The target is the bacterial putative HTH-type transcriptional regulator YbaQ: MARLPTHRPPTHPGEILREEFLKPLGMTQRELASRIGVSYPRVNELVQGKRGMTPDTALRLARLFGTTPEFWLQGQLHWDLYHAMHSRKAKAIEKIKPLAVA

The starting binder is a nanobody, numbered sequentially along its chain: QVQLQESGGGLVQAGGSLRLSCAVSGISIINYIMYWYRQAPGKQRELVAIIYQNGNAYYADSAKGRFTISRDNTKNTVYLQMDNLKPEDTAVYYCNALYPGGSYWGQGTQVTVSS

Backbone model:
């Protein structure tokens, strides 16, 4: 299990899809969209990091490539947690006092 | 510590066979996508084969029909069987384990195919 890095951003699932799937396989974004039954803009926005990985897309990619859907969703989770932890709201979150019950 | 250790490379005559192994420690490969890449002197690293979590395998055109990637999750090891080797297969071969957020790489094993 990869650790969640706090000092640098993780790779967006769309970048993983582009660099580790599409490029090595020689598959275009249009071909991917056609094969998984979604619109070209949906794939393009994902690859550009403008759209998040959703369970629906994760299931379609898992079916096509033979990954697990969790592979894609864990990538999105790491991305979202990193950015939340480094957001304007991070200081407010750090002020929450842990429950003293243990 | 995660480590990927390739082995099984060496010198072989054209037409021969080699079996590369990638022994992995520090992680369980069952949840990872495993790759073999190769890099010849003066060239960019290129894909050889991919094996996904469900066992689906994909091959670069240069490897199709001659190479077979496999995984043994109980031994935490990935293999590349290379048959009918050609001088153009000469390269350092690298194992790679892909996970959400990044990847782990081995140090590589040299394969040299003489004519």
């Amino acid at each position: 299990m990869a650790r969640l890095p706090t000092h640098r951003p993780p790779t967006h699932p769309g970048e993983i899809l582009r660099e580790e799937f599409l490029k090595p396989l020689g598959m275009t974004q249009r071909e991917l969209a056609s094969r998984i039954g979604v619109s070209y803009p949906r794939v393009n926005e994902l690859v550009q990091g403008k759209r998040g990985m959703t369970p629906d897309t994760a299931l379609r990619l898992a079916r096509l490539f033979g990954t697990t859907p969790e592979f894609w969703l864990q990538g999105q989770l790491h991305w979202d947690l990193y950015h939340a932890m480094h957001s304007r709201k991070a200081k407010a979150i750090e002020k929450i006092k842990p429950l003293a019950v243990a | 510590q995660v480590q990927l250790q390739e082995s099984g490379g060496g010198l072989v005559q054209a037409g021969g066979s080699l079996r590369l192994s990638c022994a992995v420690s520090g992680i369980s490969i069952i949840n990872y996508i495993m790759y073999w890449y190769r890099q010849a002197p003066g060239k960019q690293r290129e894909l050889v084969a991919i094996i996904y979590q469900n066992g689906n395998a994909y091959y670069a055109d240069s490897a199709k029909g001659r190479f077979t990637i496999s995984r043994d999750n109980t031994k935490n090891t990935v293999y590349l069987q290379m048959d009918n080797l050609k001088p153009e297969d000469t390269a350092v071969y690298y194992c790679n384990a892909l996970y959400p957020g990044g990847s782990y790489w081995g140090q590589g094993t040299q394969v040299t195919v003489s004519s």

All structures and binding effects described here are computed, not measured.

As a result of p.Ile33Val in CDR1, the binder gains predicted affinity. Ile33 rests against target Phe21 and Phe71, whereas valine reaches only Phe71, and binder Gln53 acquires a backbone hydrogen bond with target Gly66. The smaller side chain may let CDR2 settle closer. This variant becomes the parent sequence.

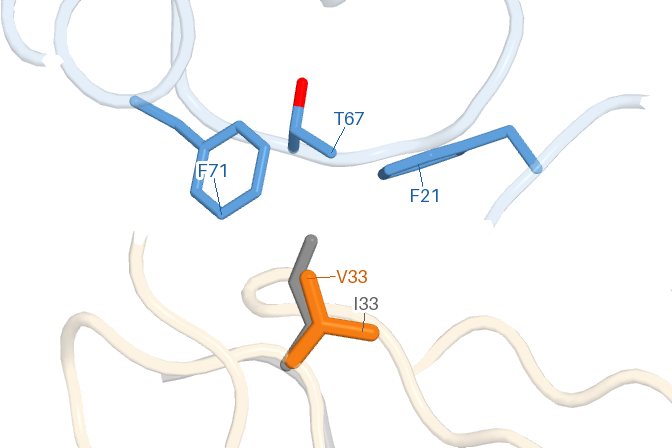
The p.Ile33Val change near target Phe21, Thr67 and Phe71, with the old side chain gray, the new one orange and target residues blue. Each close-up shows one of several predicted models, with close polar atoms joined by dashes; the text follows the consensus of the predictions, so the two can differ.

Under p.Gly26Arg + p.Gly101Leu, the modelled interaction is strongly disfavoured. Position 26 in CDR1 makes no lasting contact as either residue. In CDR3, Leu101 meets target Arg3 and His78 where glycine had no stable contact, but binder Gln53 and Asn54 lose their backbone hydrogen bonds with target Gly66. That loss may outweigh the added surface, although neither change can be singled out. Both are dropped.

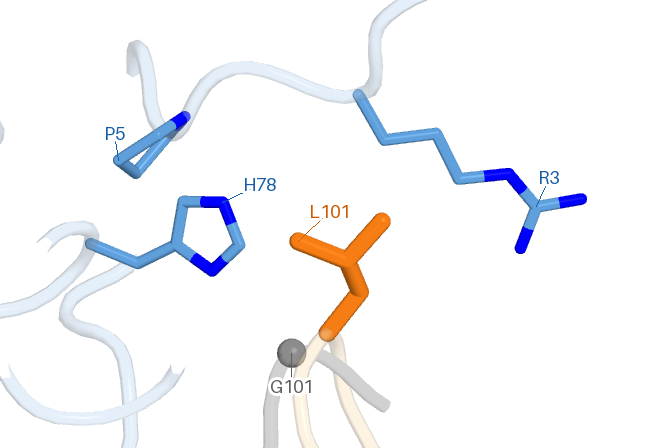
The p.Gly101Leu change with target Arg3, Pro5 and His78.

With p.Tyr52Phe + p.Tyr99Gly, predicted binding goes up. Without its hydroxyl, the CDR2 ring at 52 still lies against target Phe21, Phe65 and Gly66, a largely nonpolar patch, but leaves Thr67. Position 99 in CDR3 only grazes target Phe71 before and after. Binder Gln53 gains a hydrogen bond to the backbone of target Thr68, and binder Leu98 reaches target Ile16, while binder Pro100 leaves target Gly75. The changes are not tested separately, and both enter the parent sequence.

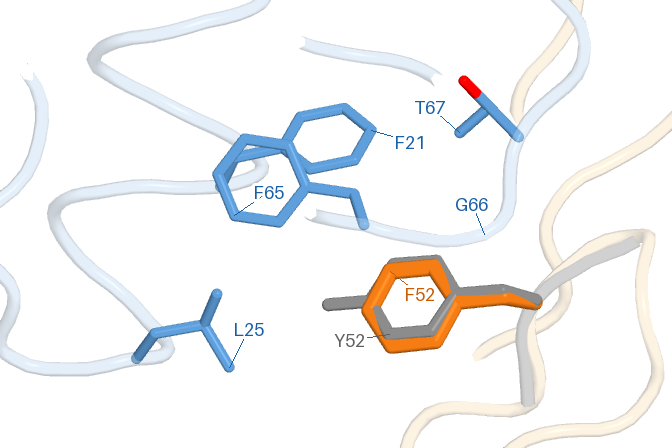
The p.Tyr52Phe change with target Phe21, Leu25, Phe65, Gly66 and Thr67.

Introduced into the parent sequence, p.Leu98His + p.Ser103Gln produces a large loss in predicted binding. Leu98 sits among target Ile16, Glu20, Phe21 and Phe71, while Ser103, also in CDR3, has no persistent contact. The variant cannot be placed reliably on the target, so its contacts are unknown. A polar ring may suit this mostly hydrophobic site poorly, but Gln103 could also contribute. Neither change is kept.

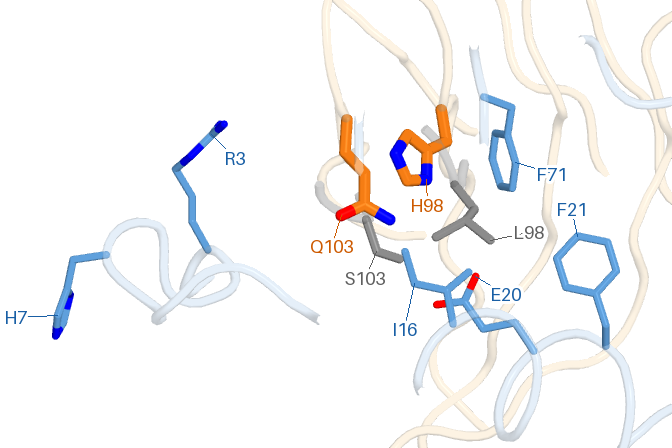
The p.Leu98His + p.Ser103Gln changes with target Arg3, His7, Ile16, Glu20, Phe21 and Phe71.

The p.Pro100Phe + p.Ser103Thr variant is predicted to bind less tightly than the parent sequence. Pro100 in CDR3 touches target Gln74, whereas phenylalanine spreads across target Pro13, Ile16, Phe71, Trp72 and Gly75. Position 103 stays out of contact. The broader packing does not explain the loss; proline may help to hold the loop in shape, or threonine may carry its own cost. The pair is discarded.

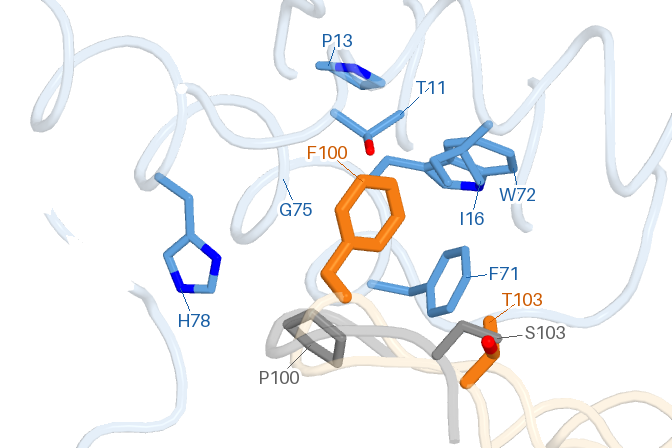
The p.Pro100Phe + p.Ser103Thr changes with target Thr11, Pro13, Ile16, Phe71, Trp72, Gly75 and His78.

Relative to the parent sequence, p.Ser103Asp makes the nanobody a poorer predicted binder. Serine has no regular partner on the target, but aspartate brings a negative charge close to target Glu20. Repulsion between the carboxylates is the likely cause, and Ser103 stays.

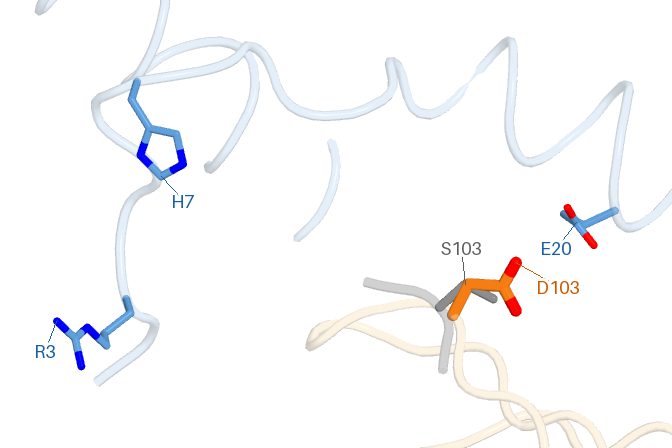
The p.Ser103Asp change with target Arg3, His7 and Glu20.

As a result of p.Gln53Val + p.Leu98Asn, much predicted affinity is lost. In the parent sequence, Gln53 in CDR2 lies along target Thr67 and Thr68 and hydrogen-bonds to the Gly66 and Thr68 backbone. No dependable bound arrangement emerges for the variant. Valine cannot form side-chain hydrogen bonds, and asparagine would put a polar amide in Leu98's place beside target Phe21 and Phe71, so either could be responsible. Both are dropped.

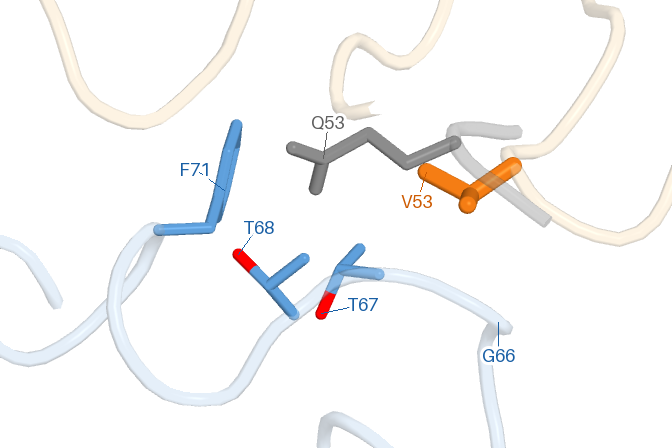
The p.Gln53Val change with target Gly66, Thr67, Thr68 and Phe71.

Under p.Val33Trp + p.Tyr58Phe, the computed interaction is strongly disfavoured. Val33 normally meets target Phe71, and Tyr58 in CDR2 meets target Leu25, but the variant's position on the target is uncertain. Tryptophan may be too bulky for the space valine occupies. The loss of the Tyr58 hydroxyl is a milder change, though not isolated here. The parent sequence stands.

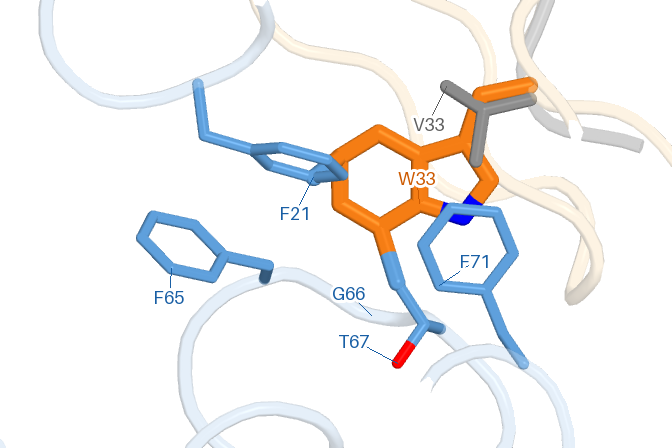
The p.Val33Trp change with target Phe21, Phe65, Gly66, Thr67 and Phe71.

With p.Ala57Ile + p.Gly101Phe, predicted binding goes up. Position 57 in CDR2 remains out of contact. Gly101 only brushes target His78, whereas phenylalanine covers Ala2 and the helical residues Gln74, Gly75 and His78. A flat ring plausibly fits over the surface that Gly75, lacking a side chain, leaves open, although an indirect effect of Ile57 is not excluded. Both changes join the parent sequence.

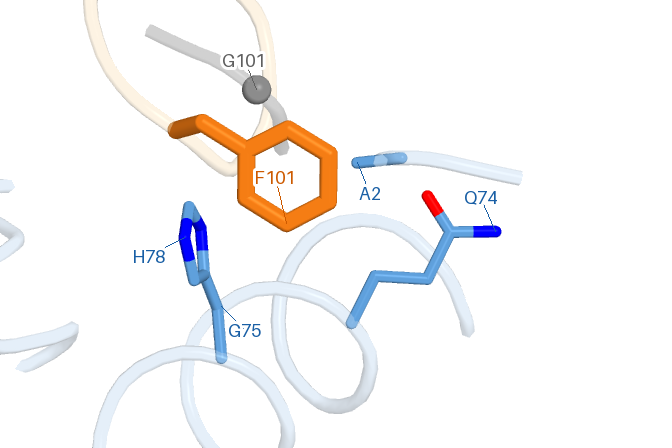
The p.Gly101Phe change with target Ala2, Gln74, Gly75 and His78.

Introduced into this parent sequence, p.Tyr58Phe + p.Leu98Ile produces essentially no net change in predicted binding. Phe58 keeps the contact with target Leu25, suggesting that the ring matters more than the hydroxyl. Ile98 retains target Glu20 but gives up Ile16, Phe21 and Phe71, and binder Gln53 loses a contact with target Phe71. The contacts do not explain why this costs so little. The pair is not adopted.

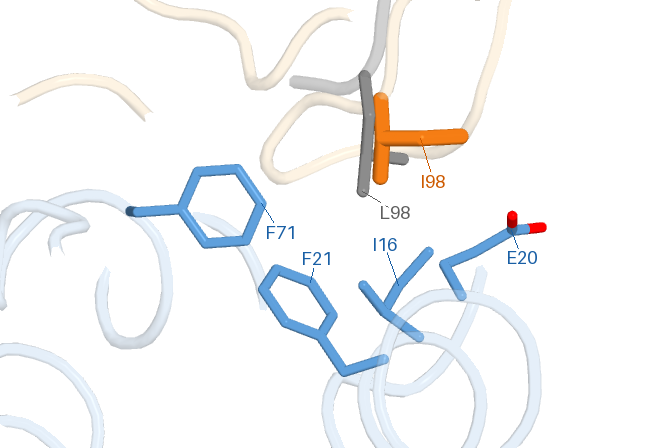
The p.Leu98Ile change with target Ile16, Glu20, Phe21 and Phe71.

The complex with the p.Asn56Phe + p.Phe101Leu variant is modelled as less tight than that of the parent sequence. Asn56 in CDR2 skims target Phe65 and Gly66, and phenylalanine settles against Gly66. Leu101 keeps target His78 but no longer covers Ala2, Gln74 or Gly75. The smaller footprint may matter, but the change at 56 could also account for the loss. Neither is kept.

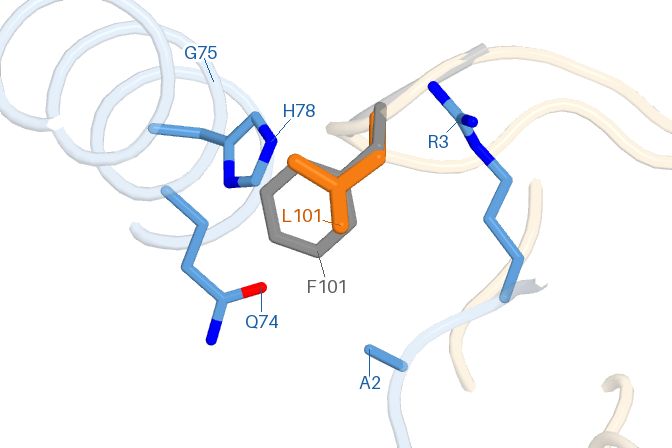
The p.Phe101Leu change with target Ala2, Arg3, Gln74, Gly75 and His78.

Relative to the parent sequence, p.Phe52Tyr + p.Asn54Asp gives a poorer predicted binder. Tyr52 contacts the same target Phe21, Phe65 and Gly66, and Asp54 preserves the packing and backbone hydrogen bond that Asn54 makes with Gly66. Binder Gln53, however, leaves target Phe71. With so little altered, the cause is unclear; placing a hydroxyl or a charge against this uncharged patch may cost favourable contact with water. Both changes are dropped.

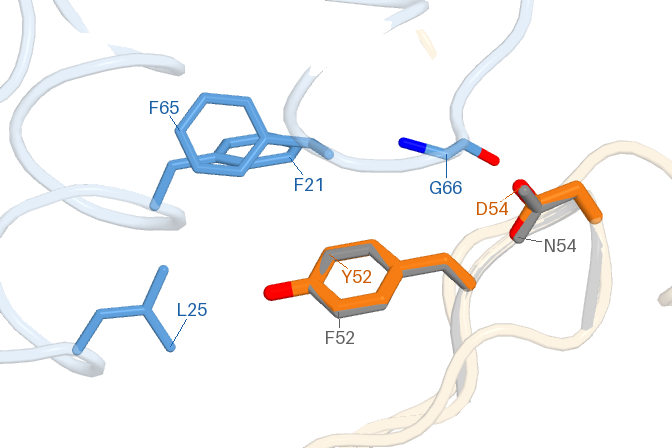
The p.Phe52Tyr + p.Asn54Asp changes with target Phe21, Leu25, Phe65 and Gly66.

As a result of p.Ile50Leu, predicted affinity falls sharply. Either residue at this CDR2 position makes only marginal contact with target Leu25. Yet binder Gln53 loses its hydrogen bonds to the backbone of target Gly66 and Thr68, along with its contact with Phe71. The β-branched isoleucine probably supports the shape of CDR2 in a way that its isomer cannot. Ile50 is retained.

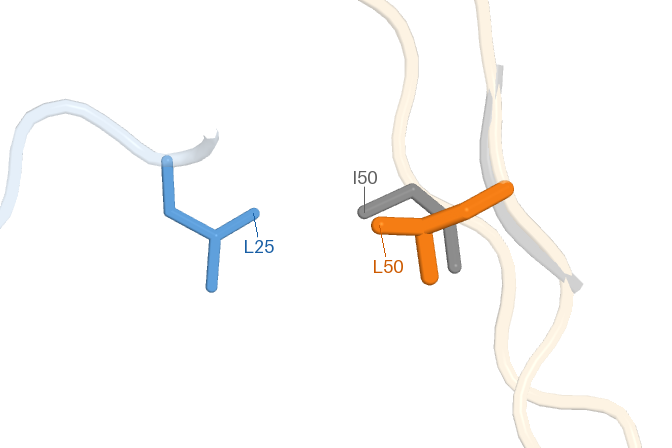
The p.Ile50Leu change with target Leu25.

Under p.Gln53Leu, the modelled interaction is disfavoured. Leucine keeps the main-chain hydrogen bond with target Gly66 and the contact with Thr67, but loses Phe71 and the hydrogen bond to the Thr68 backbone. This target loop appears to favour glutamine's reach and polar amide over a purely hydrophobic side chain. Gln53 stays.

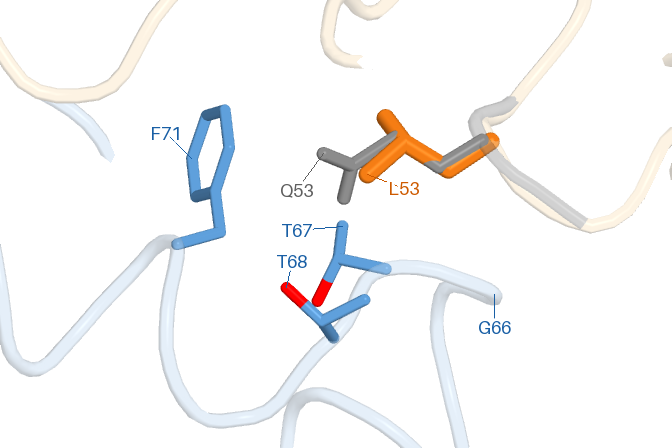
The p.Gln53Leu change with target Gly66, Thr67, Thr68 and Phe71.

With p.Val33Tyr + p.Phe101Ser, predicted binding goes down steeply. Tyr33 keeps target Phe71, adds Thr67 and hydrogen-bonds to the Thr68 backbone. Ser101 abandons the phenylalanine's packing site, touching target Pro10 and hydrogen-bonding with Thr11 and His78. The binder shifts on the target, and its Gln53 loses Thr67, Phe71 and the backbone bond with Gly66. The new bonds seem to accompany a poorer overall fit, possibly because tyrosine intrudes on Gln53's site, though either change may drive the shift. Both are discarded.

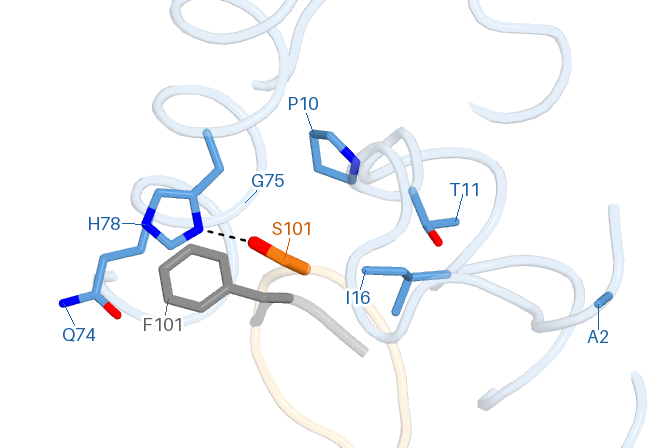
The p.Phe101Ser change with target Ala2, Pro10, Thr11, Ile16, Gln74, Gly75 and His78.

Introduced into the parent sequence, p.Leu98Ala leaves predicted binding about the same. Alanine keeps target Glu20 but cannot reach Ile16, Phe21 or Phe71, and binder Gln53 also leaves Phe71. Meanwhile, binder Val33, Tyr35 and Ile50 gain contacts with target Phe21, Pro24 and Leu25, respectively, which may compensate. Position 98 thus seems to need nonpolar character more than bulk. The parent sequence keeps Leu98.

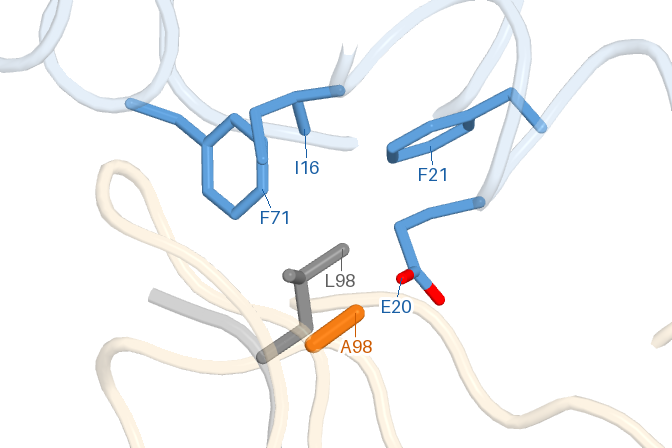
The p.Leu98Ala change with target Ile16, Glu20, Phe21 and Phe71.

The p.Asn56Phe variant is predicted to bind less tightly than the parent sequence. Asparagine lightly touches target Phe65 and Gly66, whereas the ring only grazes Phe65, and binder Gln53 loses target Phe71. The added bulk may disturb CDR2 without finding a pocket. Because this change is unfavourable alone, the earlier loss in combination with p.Phe101Leu cannot be assigned to Leu101. Asn56 is retained.

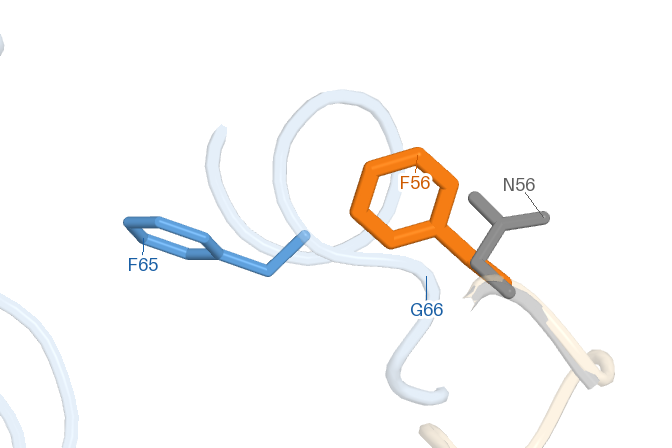
The p.Asn56Phe change with target Phe65 and Gly66.

The best design overall carries p.Ile33Val + p.Tyr52Phe + p.Ala57Ile + p.Tyr99Gly + p.Gly101Phe. It is predicted to bind far better than the starting nanobody, through a confidently modelled interface.

Its sequence is: QVQLQESGGGLVQAGGSLRLSCAVSGISIINYVMYWYRQAPGKQRELVAIIFQNGNIYYADSAKGRFTISRDNTKNTVYLQMDNLKPEDTAVYYCNALGPFGSYWGQGTQVTVSS

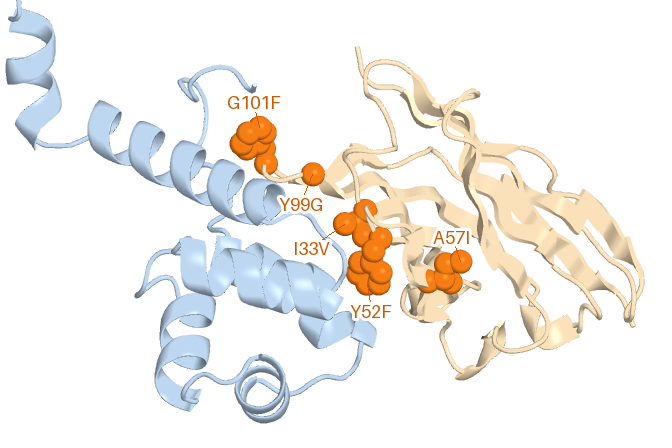
The whole final complex, with the target pale blue, the binder pale orange and the side chains that differ from the start as orange spheres.

The predictions favour a binder that covers the target's hydrophobic helical surface around Phe21 and Phe71 while hydrogen-bonding to the backbone of its Gly66–Thr68 loop. The surface suits a small nonpolar residue at binder position 33, phenylalanine at 52 and an aliphatic residue at 98, where leucine, isoleucine and alanine all serve. The loop is held by binder Gln53 and Asn54, apparently supported by Ile50. Around them, binder Tyr35 bonds to the backbone of target Glu20, Leu47 meets target Pro24, and an aromatic ring at 58 meets target Leu25. Binder Pro100 and Phe101 extend the interface over target Phe71, Gln74, Gly75 and His78.

The predictions argue against leucine at binder position 50 or 53, phenylalanine at 56, and a negative charge at 103, near target Glu20. Large aromatics at 33, polar residues at 98, aspartate at 54 and phenylalanine at 100 also look unfavourable, although each is seen only alongside another change. Added contacts tend not to pay when the binder gives up its backbone hydrogen bonds with target Gly66.